Fitting a helical minibinder to a CBS domain-containing protein

The chemical problem at this site is a mixed surface: aliphatic and aromatic side chains lie among charged ones, spread over helices, loops and strands with backbone groups available for hydrogen bonding. A binder has to cover the nonpolar parts without stranding the polar ones. The target is a CBS domain-containing protein from Piscirickettsiaceae, possibly just one domain of it, and the binder is a 67-residue, two-helix miniprotein. Every structure and every verdict on binding here comes from computation, not experiment.

Target sequence: MFIVYSPEGRNRIGQPDPARQPLRVDRTKPSSEVEESPDFPMPQASTSHASGGAQAAAHYASVQEEHARRVVVKIGEIMSSPVVTATPDMPLVEAWQRMQDRKINHLPVINEVTRGVIGLVSSHLILMHAIVDENNQLLLENSVSTVADVMETSVLTTRAETDIRRAAQAMSVYEIGCLPIMDDQEHLTGMVTLSDIVKRLGEEPPLEIYA

Starting binder: HKFIFSEEQFEEFERYLEEEIKKVKKVIEDFKKSDDDDEDRIIFRILMRYLRELMNLLEELRRRRRQ

The first variant is R64S. Late in the binder's second helix, Arg64 lies against target Leu127 and hydrogen-bonds to the backbone of Ala130. The variant underperforms in silico and cannot be placed reliably on the target. Serine is probably too short to supply either interaction.

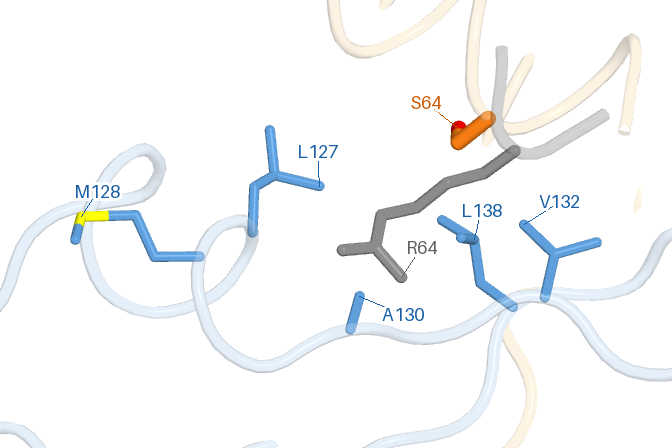
R64S near target Leu127, Met128 and Ala130, with the old side chain gray, the new one orange and target residues blue. The close-ups each come from a single predicted structure, whose polar contacts are dashed; the discussion ignores those that don't recur across predictions.

R49W replaces a second-helix arginine that hydrogen-bonds to the backbone of target Met171 and Ile176 and rests on Glu175. Predicted affinity is essentially unchanged. The tryptophan contacts Glu175, Ile176 and Leu194, so added packing may offset the lost hydrogen bonds. The starting design stays in place.

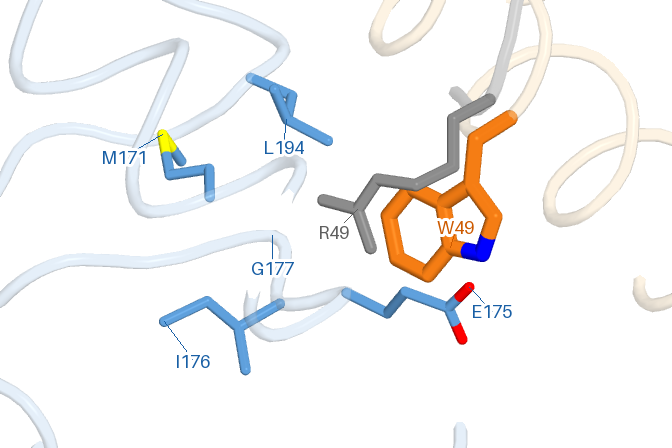
R49W beside target Met171, Glu175, Ile176 and Leu194.

One turn earlier, I46G removes a side chain nestled among target Ala168, Met171, Ser172 and Leu194. This is predicted to destabilize the complex, and the pose becomes uncertain. Glycine likely leaves a cavity and weakens the helix too.

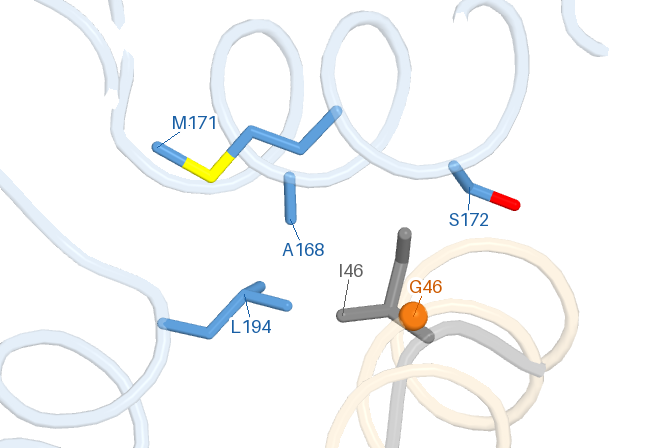
I46G with target Ala168, Met171, Ser172 and Leu194.

I4V/F5Y/L61F alters both ends of the binder. In its N-terminal segment, Ile4 touches target Gln137 and Leu139, while Phe5 contacts Trp96 and pairs backbone to backbone with Leu138; binder Leu61 meets target Leu127. Predicted affinity decreases. With three changes and no dependable pose, the cause is unclear.

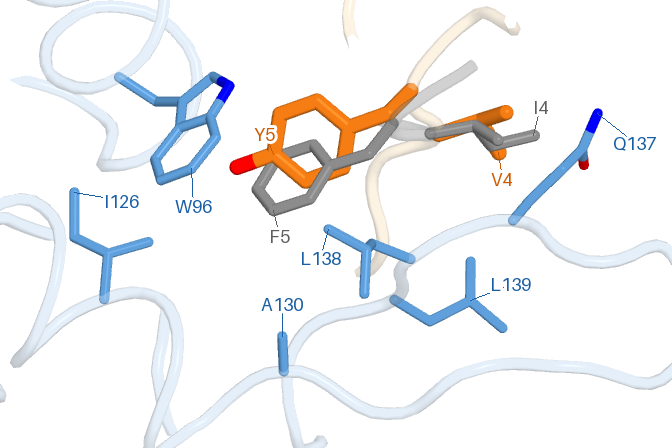
F5Y and I4V near target Trp96, Gln137, Leu138 and Leu139.

In E20H/F31L/Y50N, the binder's first helix gives up Glu20, hydrogen-bonded to target Ser195, and Phe31, which lies on Leu201. Its second gives up Tyr50, which covers target Leu194, Ser195 and Val198. The variant underperforms badly in silico, with no well-defined complex. A small polar asparagine seems ill suited to that largely nonpolar patch, though the other changes may contribute.

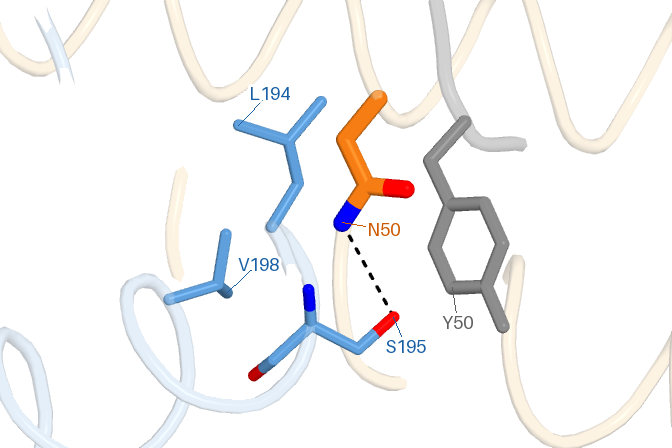
Y50N with target Leu194, Ser195 and Val198.

F3W/F5V/Y50M changes binder Phe3, which sits against target Val93, Trp96 and Leu140, along with Phe5 on Trp96 and Leu138 and Tyr50 on the Leu194 patch. Predicted affinity decreases sharply and the docking is unresolved. All three replacements are hydrophobic, suggesting that shape matters as well.

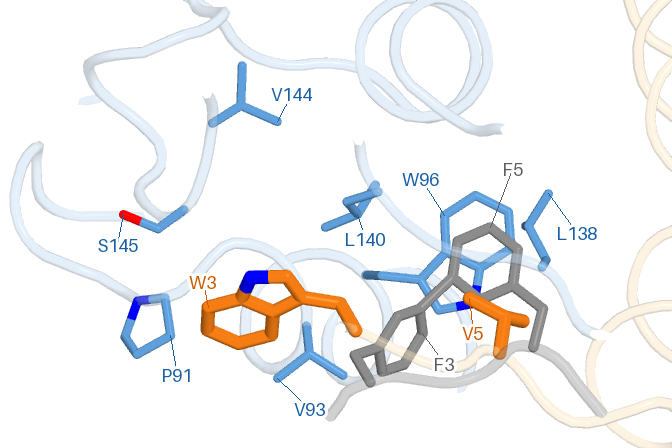
F3W and F5V near target Val93, Trp96, Leu138 and Leu140.

F5M changes only the binder phenylalanine lying against target Trp96 and Leu138. It is predicted to stabilize the complex greatly and becomes the best design so far. Met5 keeps both partners and the backbone pairing. Nearby, binder Lys2 gains target Leu140, and Ile4 gains packing on Leu138 and a backbone hydrogen bond to Trp96, although the first helix loses its links to target Asn105 and Ser195. A flexible, unbranched side chain may let the whole N-terminal segment settle closer.

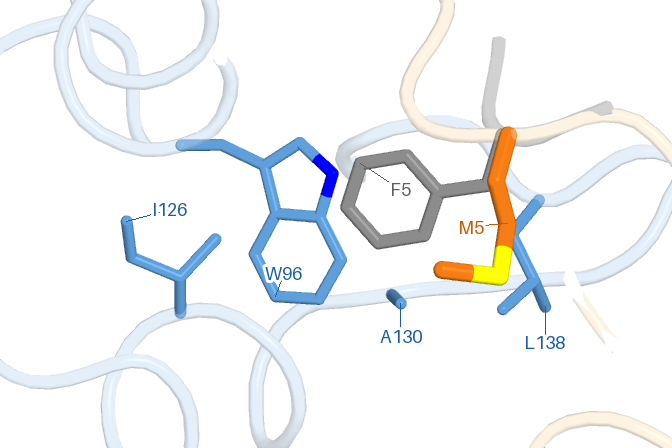
F5M among target Trp96, Ile126, Ala130 and Leu138.

With Met5 carried forward comes R64L. Binder Arg64 now hydrogen-bonds to the backbone of target Leu127, Met128 and Ala130 and packs against the latter two. Predicted affinity holds level, and the change is not kept. Leucine contacts Leu127, Ala130 and Leu138, apparently compensating with nonpolar bulk that serine lacked.

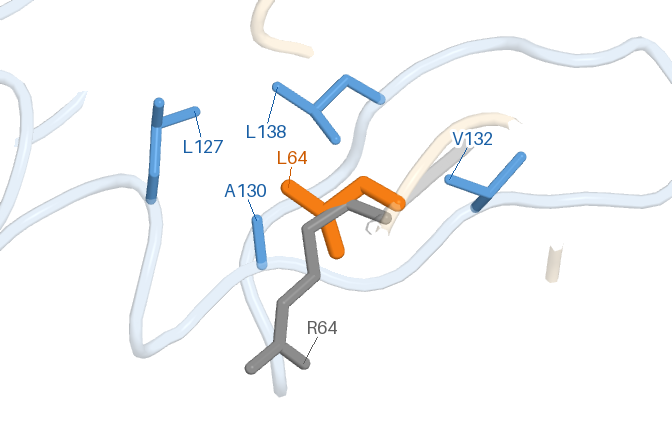
R64L near target Leu127, Ala130 and Leu138, with the old binder superimposed on the new pose.

L57H/L61A replaces successive second-helix leucines, one on target Ser123 and His124, the other on Leu127. The pair is predicted to destabilize the complex severely. Binder His57 retains only target His124, and Ala61 has no lasting contact. Thinner hydrophobic cover is the likely cost, though the two changes cannot be separated.

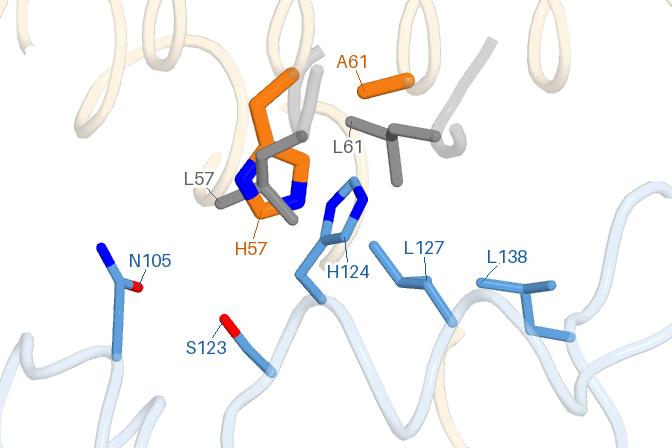
L57H and L61A near target Ser123, His124 and Leu127.

Y50F removes the hydroxyl from a binder ring that covers target Leu194, Ser195 and Val198 and here hydrogen-bonds to Ser195. The variant performs about equally in silico, so tyrosine stays. Phenylalanine preserves the packing, implying that the ring matters more than the hydrogen bond.

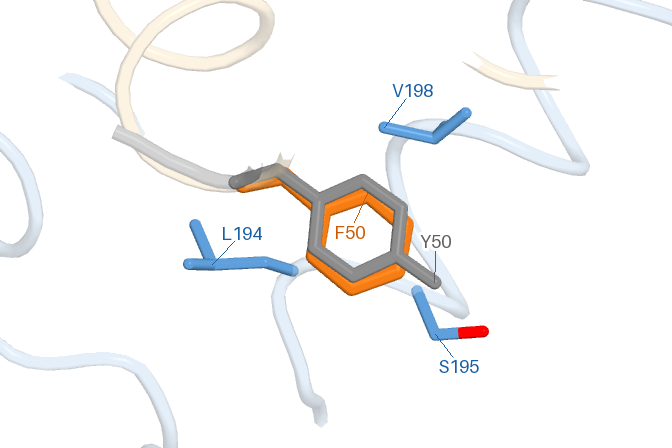
Y50F over target Leu194, Ser195 and Val198.

I4E/R64L/Q67I again touches both ends. Binder Ile4 lies among target Trp96, Leu138, Leu139 and Leu140, Arg64 binds the backbone around Met128, and the terminal Gln67 hydrogen-bonds to the Ala130 backbone and contacts Ile131. Predicted affinity decreases steeply, and no trustworthy pose emerges. Since R64L alone was neutral, suspicion falls on the other changes, particularly the carboxylate introduced among nonpolar residues.

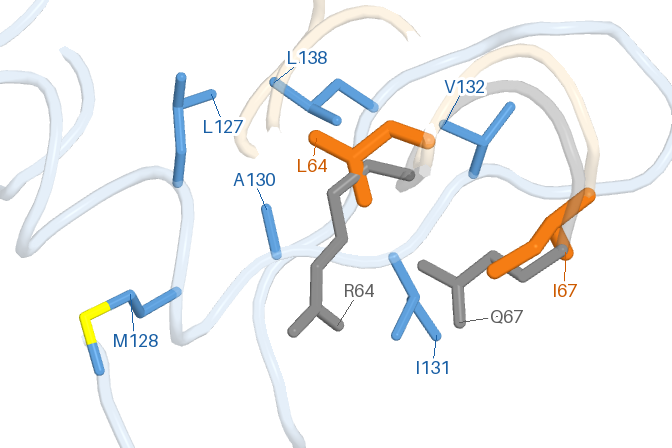
R64L and Q67I near target Leu127, Met128, Ala130 and Ile131.

D40K/E53I changes two second-helix acids: Asp40 has no persistent partner, and Glu53 only grazes target His106, Gly177 and Leu194. The variant underperforms in silico. Lys40 finds no steady partner either, and Ile53 merely brushes Gly177 and Leu194. Binder Ile4 loses its hydrogen bond to target Trp96, but the local contacts offer little explanation.

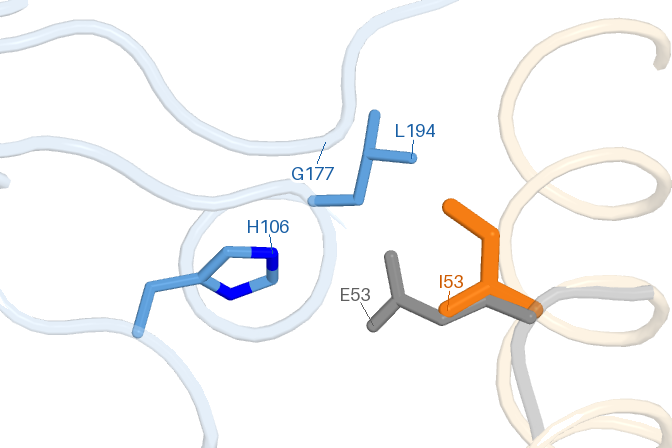
E53I near target His106, Gly177 and Leu194.

E53A/L61M pairs that lightly engaged glutamate with the binder leucine on target Leu127. A large decrease in predicted affinity follows. Ala53 falls out of contact, Met61 still reaches Leu127, and a salt bridge from binder Glu39 to target Arg165 disappears. Glu53 may matter more than its contacts suggest, or position 61 may need leucine's shape.

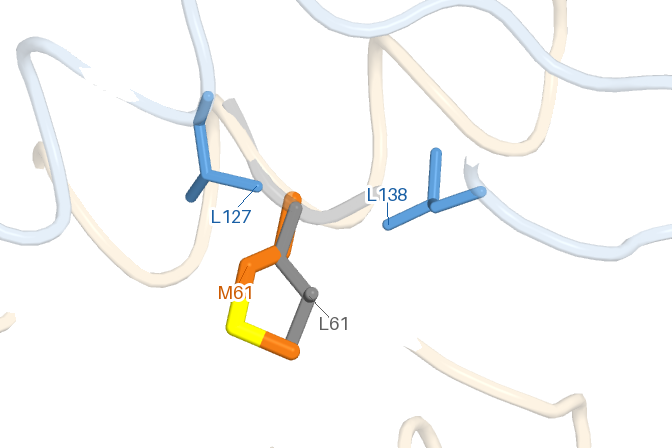
L61M with target Leu127 and Leu138.

E60D shortens a second-helix side chain lying across target His124, Leu127 and Met128. The complex is predicted to be about as stable as before, and Glu60 is retained. Aspartate makes no steady contact, while others come and go elsewhere, so this packing appears dispensable.

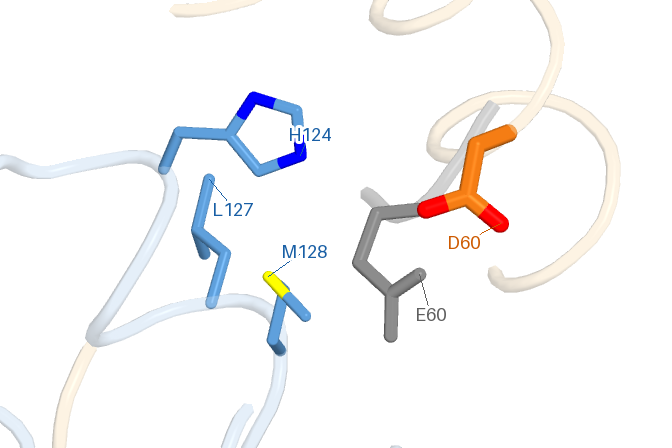
E60D near target His124, Leu127 and Met128.

F13Y/I43F changes one residue in each binder helix: Phe13, touching target Gln100, and Ile43, touching Leu201. It outperforms the best design so far in silico and takes its place. Tyr13 contacts Trp96 as well as Gln100, and Phe43 spreads across target Ile164, Arg165, Ala168, Ile197, Leu201 and Leu207. The larger ring plausibly fills a hollow that isoleucine only edged, although the tyrosine may share the credit.

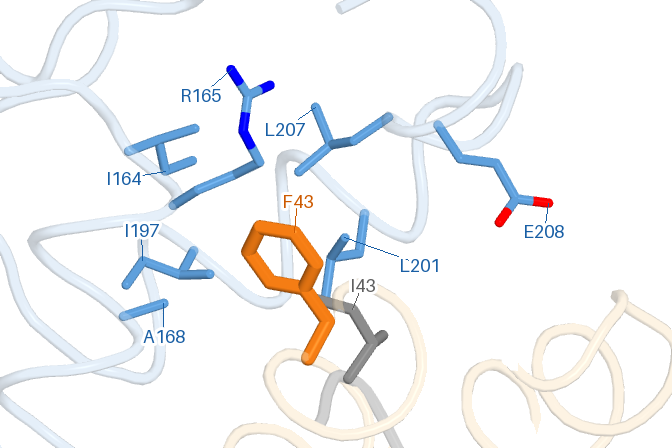
I43F among target Ile164, Arg165, Ala168, Ile197, Leu201 and Leu207.

On that background, Y16R/L47F/R49M replaces binder Tyr16, against target Lys103; Leu47, on Val198 and Leu201; and Arg49, which rests on Glu175 and hydrogen-bonds to its backbone. Predicted affinity increases, and all three are kept. Arg16 and Phe47 keep their predecessors' partners, while Met49 contacts target Met171, Ser172, Glu175 and Leu194. Fuller nonpolar packing by the second helix is a reasonable explanation, but no change is isolated, and binder Phe43 loses target Ile197 and Leu207.

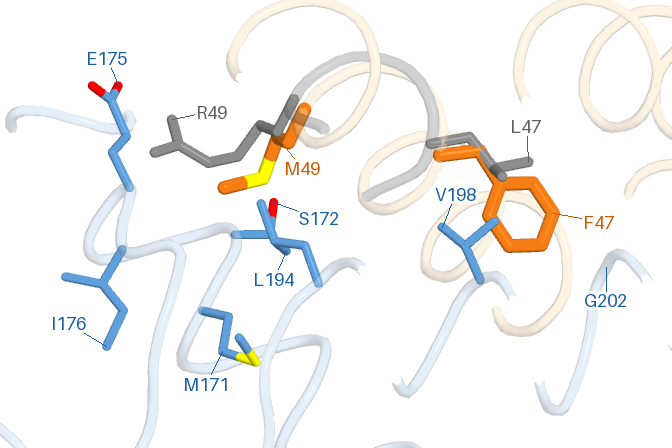
R49M and L47F near target Met171, Ser172, Glu175, Leu194 and Val198.

The overall best design carries F5M/F13Y/Y16R/I43F/L47F/R49M. It far outperforms the start in silico, and its interface is modelled with confidence.

Final binder: HKFIMSEEQFEEYERRLEEEIKKVKKVIEDFKKSDDDDEDRIFFRIFMMYLRELMNLLEELRRRRRQ

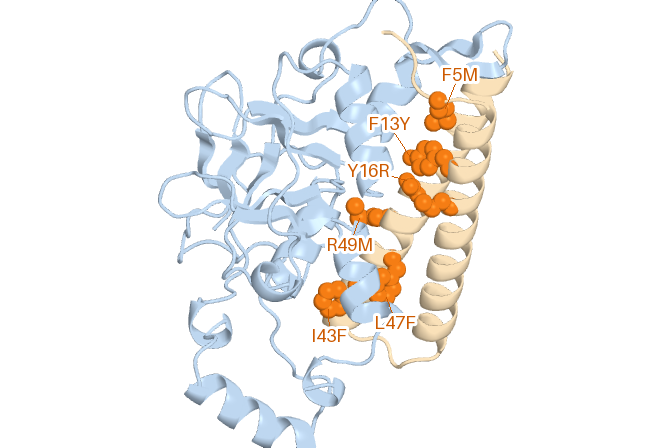
The final complex, with the target pale blue, the binder pale orange and the side chains that differ from the start as orange spheres.

For this target, the predictions favor a binder whose N-terminal segment pairs with the backbone of target Leu138 and Leu140, with hydrophobic Ile4 and flexible Met5 against Trp96. F5M is the only gain traced to a single change. Along the second helix, they favor substantial nonpolar side chains facing the target surface from Ala168 through Leu194 to Leu201: isoleucine at binder position 46, an aromatic ring at 50 and, on evidence from combined changes, phenylalanines at 43 and 47 and methionine at 49. Further along, leucines at 57 and 61 cover target His124 and Leu127, and position 64 accepts either arginine or leucine.

The predictions argue against stripping binder positions 46 or 64 down to a tiny residue. Less certainly, they disfavor charge at 4, polar or small residues at 50, 57 and 61, and replacing Glu53. The Tyr50 hydroxyl and the length of Glu60 can each be given up at little predicted cost.